Q: The target is a DUF5318 domain-containing protein from Actinomycetes.

Target sequence: MIRWRDEVDHTLARNAELARWRNGEVPAAKLRDADPRLVAAARFHGVPGDAKCPLCRTGDLRLVSWIFGENLGHRSGTACGASELAHVVAERGPCTVQTVEVCPDCRWNFRVRTATATTADAD

Starting minibinder sequence: MNALEYAELLLKNLPIIIELAKQSGGYGSYKSEKSTEDIIELVIDKLKFYAEEEAPKKKVIAYMSYVSFVLNLSEKEAKEILKKVKEKLEQ

A: However plausible they look, the structures and binding effects described here are all computed, not measured.

Q: What happens when the binder goes from K to R at position 34 and Y to F at position 50?

A: The pair is predicted to be advantageous, and this design becomes the reference, the one on which further replacements are made. In a binder loop, R34 hydrogen-bonds to the backbone of target H74 and S76, as lysine does. In helix 2, F50 only grazes target F44, like tyrosine. Binder Y27 and D38 lose their packing against target P36 and H74, respectively. These contacts don't explain the gain, and neither replacement can be credited alone.

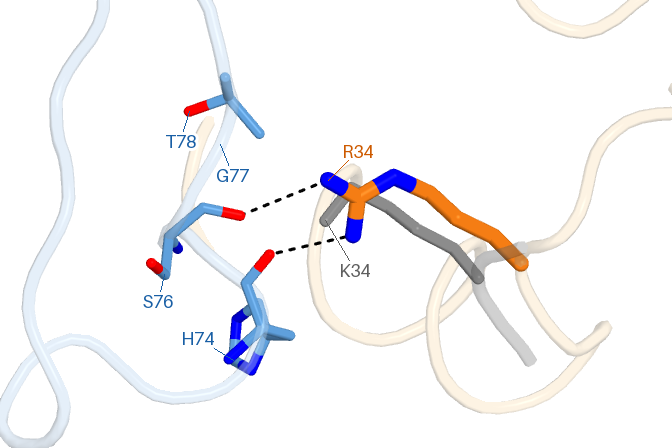
K to R at position 34 beside target H74, S76, G77 and T78, with the old side chain gray, the new one orange and target residues blue. Throughout, dashed lines are the polar contacts of just the one model drawn; the discussion ignores those that don't recur across predictions.

Q: What about L to F at position 42?

A: It is a far poorer predicted binder. In the reference, this helix 2 leucine rests against target H74. With phenylalanine, the binder cannot be placed reliably on the target, perhaps because the rigid ring is too bulky for the space.

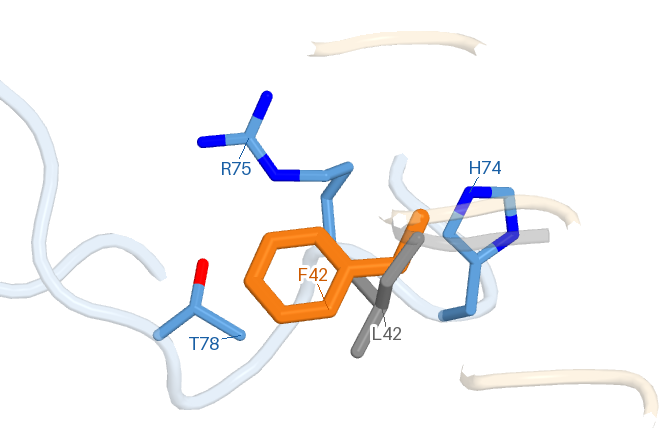
L to F at position 42, with target H74, R75 and T78.

Q: And F to N at position 49?

A: That is expected to reduce affinity sharply. The phenylalanine, also in helix 2, lies against E84 and H87 on a target helix. Asparagine leaves the binding arrangement uncertain; a small polar amide probably cannot supply the broad packing surface of the ring.

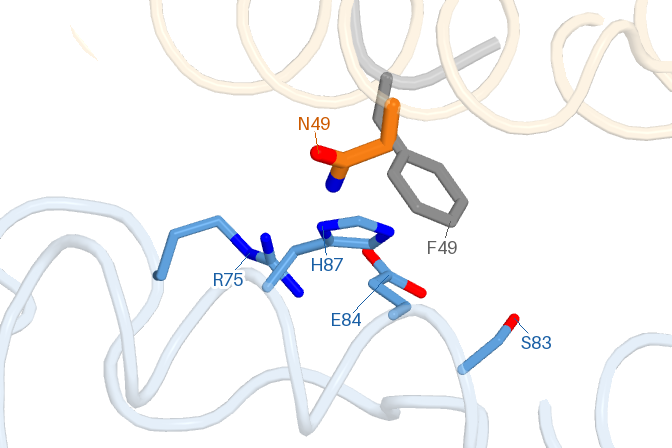
F to N at position 49, with target R75, S83, E84 and H87.

Q: How does the design with Y to W at position 63 and F to H at position 69 fare?

A: It scores far below the reference. Both positions are in helix 3, where Y63 meets target F44, and F69 covers target P36, R37 and A40. No dependable complex emerges for the new design. Extra bulk at 63 or added polarity at 69 could be responsible, but their effects cannot be separated.

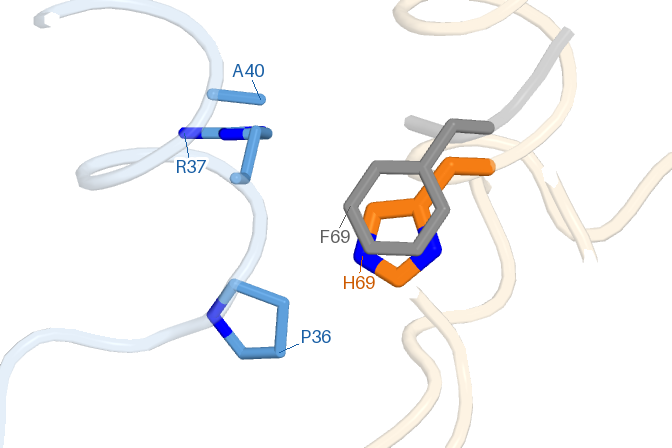
F to H at position 69, with target P36, R37 and A40.

Q: What does L to M at position 42 do?

A: It is computed to be unfavorable, so leucine stays. Methionine keeps the contact with target H74, and binder D38 regains its own, so the contacts offer no clear cause. Since phenylalanine also fares badly, the site may prefer leucine's compact, branched shape over hydrophobicity alone.

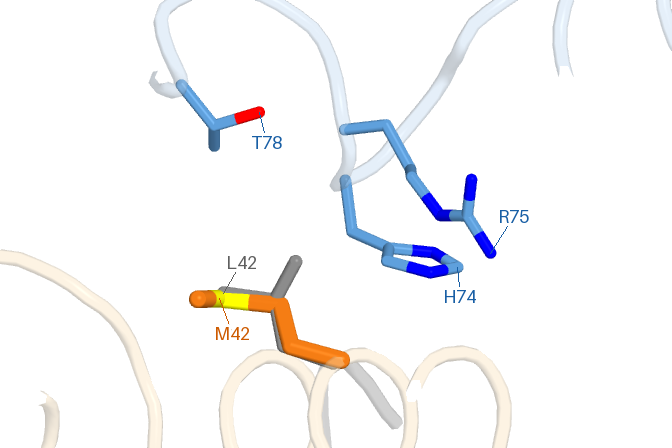
L to M at position 42, with target H74, R75 and T78.

Q: And F to M at position 49?

A: This replacement is predicted to be severely damaging. Where phenylalanine sits against target E84 and H87, methionine gives no trustworthy bound structure. Both a polar and a flexible nonpolar substitute lose heavily, which suggests that the flat aromatic face matters.

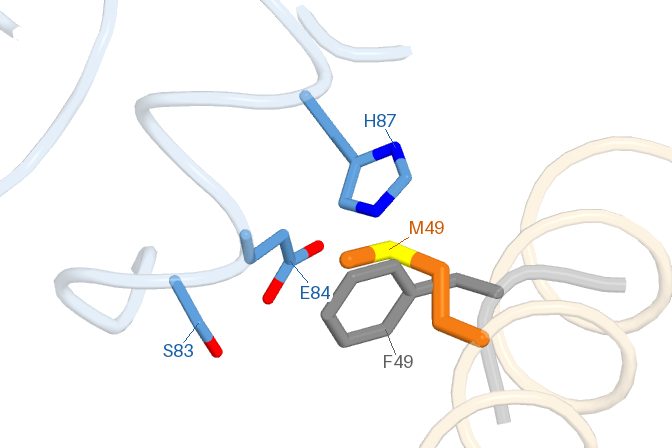
F to M at position 49, with target S83, E84 and H87.

Q: What comes of A to T at position 62?

A: The design is a poorer predicted binder. Either residue in this helix 3 position touches target F44, and binder L42 gains contact with target T78. Threonine may crowd the target's ring, and its branching near the backbone suits a helix less well than alanine's simple methyl group.

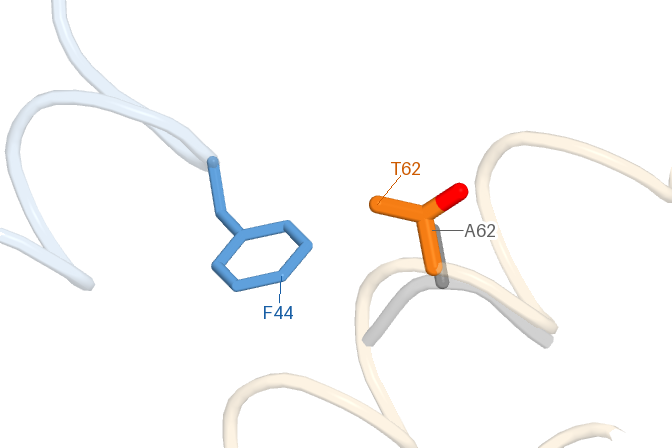
A to T at position 62, with target F44.

Q: How about V to A at position 70?

A: It scores below the reference. This helix 3 valine leans on target R37, which alanine scarcely reaches. Arginine's hydrocarbon stretch is a useful packing surface, and leaving it less covered is the likely cost. An added contact between binder L42 and target T78 does not compensate.

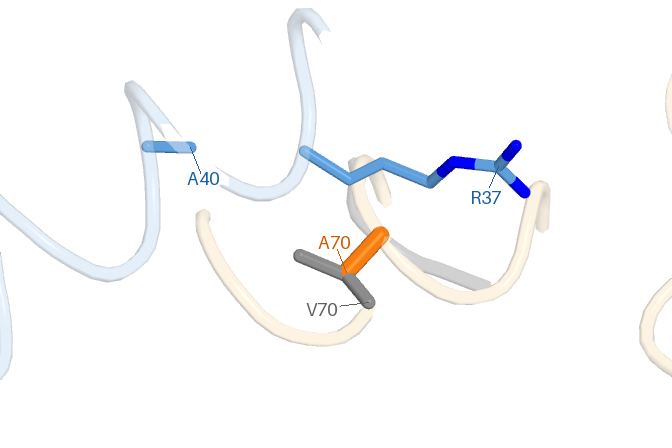
V to A at position 70, with target R37 and A40.

Q: And A to F at position 62?

A: That is expected to reduce affinity. Phenylalanine still meets target F44, as alanine does, but bringing two rings together is no guarantee of a gain. With threonine also unfavorable, the simplest inference is that this spot best accommodates a small side chain.

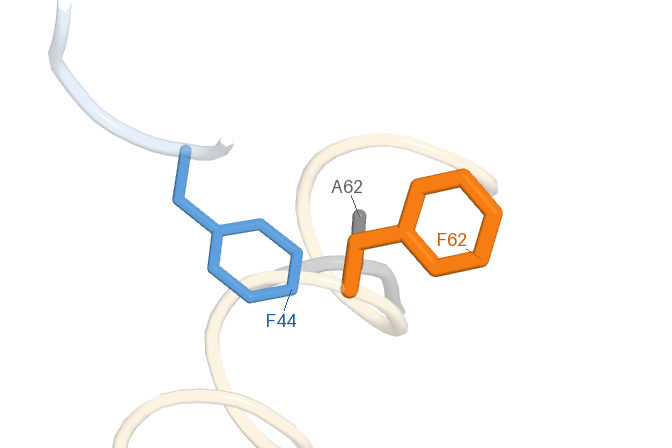
A to F at position 62, with target F44.

Q: What is the effect of S to Q at position 24?

A: It is computed to be favorable, and the design becomes the reference. The serine, in a binder loop, has no consistent contact with the target, while the longer glutamine just brushes target A40. The extra reach may help, though so light a touch is a weak explanation.

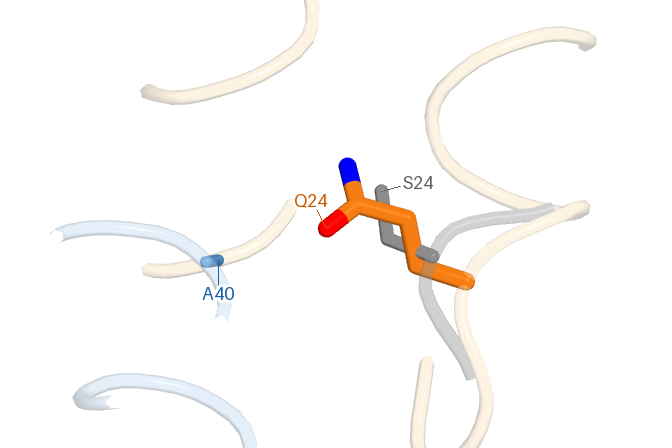
S to Q at position 24, with target A40.

Q: What about R to L at position 34 together with E to Y at position 41?

A: The combination is predicted to be very damaging. In the reference, R34 hydrogen-bonds to the backbone of target H74 and S76, and E41 in helix 2 lies against target H74. With both replaced, the binder's placement is uncertain. Leucine's side chain cannot donate hydrogen bonds, a plausible cause, but the tyrosine may contribute too.

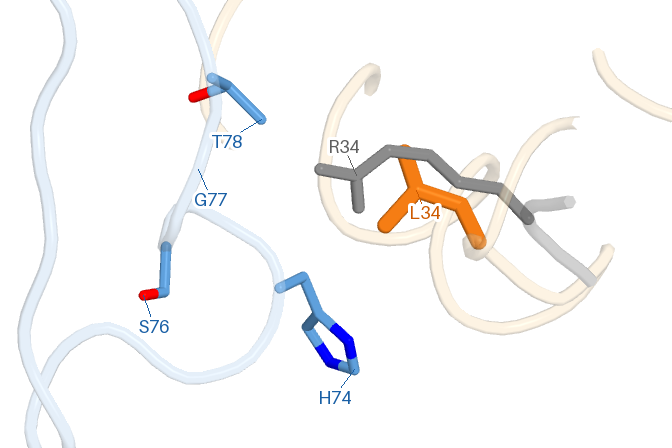
R to L at position 34, with target H74, S76, G77 and T78.

Q: And Y to W at position 30?

A: This gives a better predicted binder, which is the new reference. Tyrosine in this binder loop contacts target R37, whereas tryptophan spans both P36 and R37. Its larger ring system seems well suited to covering the proline ring and the neighboring arginine together.

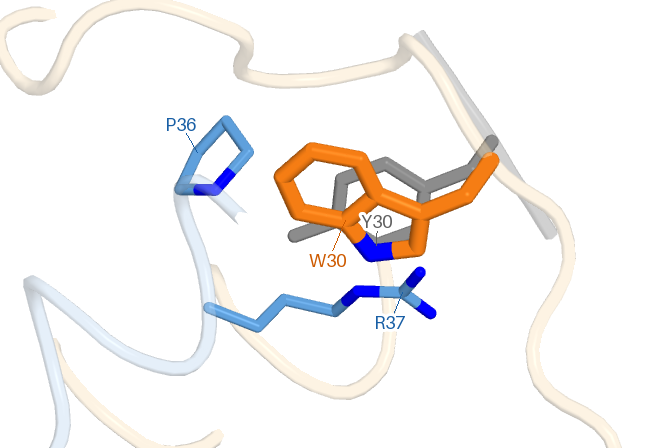
Y to W at position 30, with target P36 and R37.

Q: What happens with W to Y at position 30 plus S to V at position 68?

A: That design scores far below the reference. Tyrosine keeps target R37 but gives up P36, undoing the previous gain. Neither serine nor valine at 68, in helix 3, makes a lasting target contact. The size of the drop hints that valine adds a cost of its own, which the contacts don't explain.

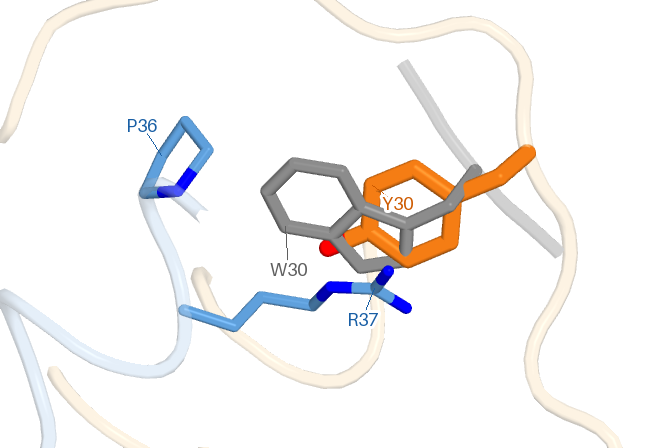
W to Y at position 30, with target P36 and R37.

Q: How does L to Y at position 71 turn out?

A: It is expected to enhance affinity and is carried into the reference. The leucine in helix 3 has no stable target contact, while tyrosine lightly touches target T78. Elsewhere, binder E33 gains a salt bridge to target R37, and binder D45 loses one to target R75. The benefit may come from a small resettling of the interface as much as from the new touch.

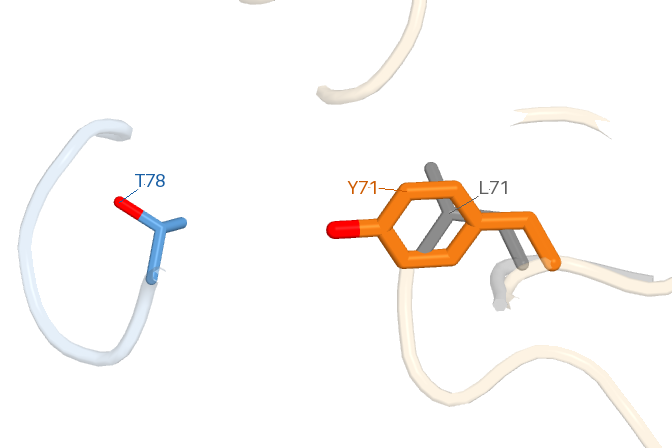
L to Y at position 71, with target T78.

Q: And G to R at position 25?

A: It is predicted to be tolerated, with no real change, so the reference keeps glycine. Both residues only skim target P36 from this binder loop, and the long charged side chain apparently finds no useful partner.

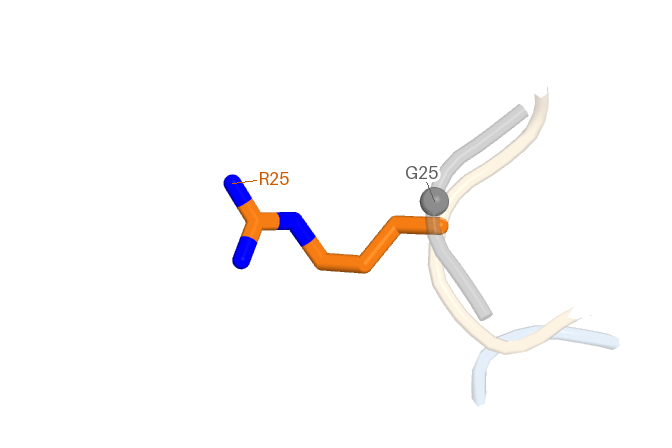
G to R at position 25, with no target residue near enough to be drawn.

Q: What does F to D at position 69 do?

A: It is computed to be strongly unfavorable. Phenylalanine covers target P36, R37 and A40, while aspartate retains only a faint touch on A40. Binder K59 also loses contact with target F44, although binder Y27 picks up target P36. Despite the arginine's positive charge, this patch appears to need nonpolar coverage from position 69, which a short acid cannot give.

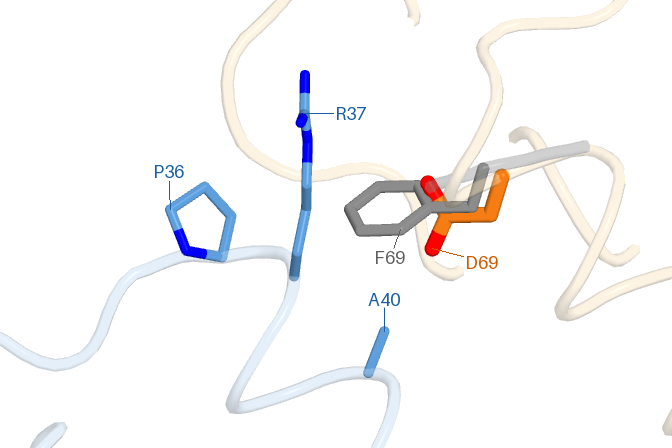
F to D at position 69, with target P36, R37 and A40.

Q: What about Y to N at position 66?

A: The result is a much poorer predicted binder. From helix 3, tyrosine lies across target A40, A41, F44 and H45, and asparagine reaches only F44. The large ring probably fills the space over the small alanines and between the bulkier residues of that target helix.

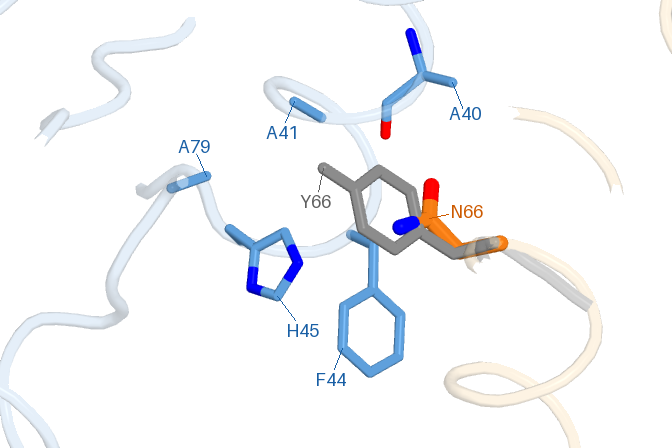
Y to N at position 66, with target A40, A41, F44, H45 and A79.

Q: And R to K at position 34?

A: It scores about level with the reference, which keeps arginine. Lysine makes the same hydrogen bonds to the backbone of target H74 and S76, and binder D45 gains packing and a salt bridge with target R75. Either long, positive donor seems to serve. This hints that F50 contributes to the first design's gain, though the surrounding sequence now differs.

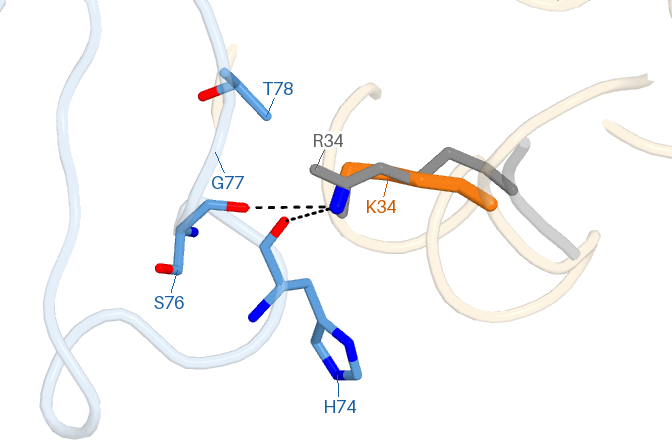
R to K at position 34, with target H74, S76, G77 and T78.

Q: How does W to Q at position 30 fare?

A: It is predicted to be damaging, and tryptophan stays. Glutamine holds on to target R37 but loses P36. The salt bridge from binder E33 to target R37 also goes, as does the packing of binder K59 against target F44. Like tyrosine, glutamine seems to lack the breadth to cover the proline as well.

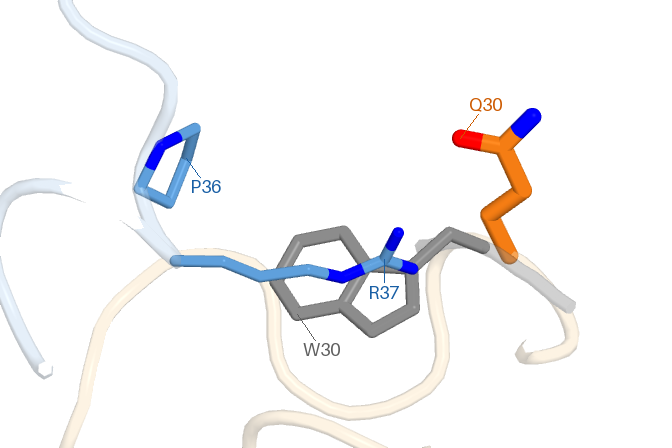
W to Q at position 30, with target P36 and R37.

Q: Which design is best overall?

A: It is the one combining S to Q at position 24, Y to W at position 30, K to R at position 34, Y to F at position 50 and L to Y at position 71. It is a far better predicted binder than the start, and its interface is modelled with confidence.

Its sequence: MNALEYAELLLKNLPIIIELAKQQGGYGSWKSERSTEDIIELVIDKLKFFAEEEAPKKKVIAYMSYVSFVYNLSEKEAKEILKKVKEKLEQ

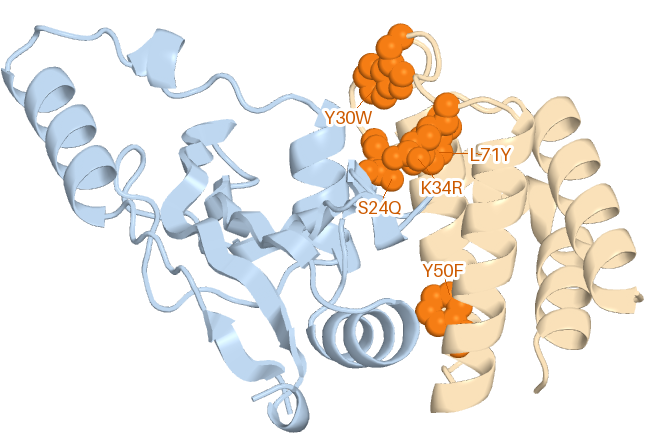
The whole final complex, with the target pale blue, the binder pale orange and side chains that differ from the start as orange spheres.

Q: What does this target want from a binder?

A: The predictions favor broad, mostly aromatic coverage of the target's helical surface from P36 to H45. Binder W30 and F69 cover target P36 and R37, binder V70 adds packing on that arginine, and binder Y66 spans target A40, A41, F44 and H45. Around target F44 sit binder K59, Y63 and a small alanine at 62.

Along the target's loop, they favor arginine or lysine at binder position 34 to hydrogen-bond to the backbone, and leucine at 42 against target H74, R75 and T78. Phenylalanine is preferred at 49, against target S83, E84 and H87. Binder E33, D45 and K46 form modelled salt bridges to target R37, R92 and E84, respectively, though none is tested directly. Glutamine at 24 and tyrosine at 71 are favored despite only light contact.

The predictions argue against giving up the aromatic rings at binder positions 30, 49, 66 and 69, shrinking 70, enlarging 62, or exchanging leucine at 42 for phenylalanine or methionine.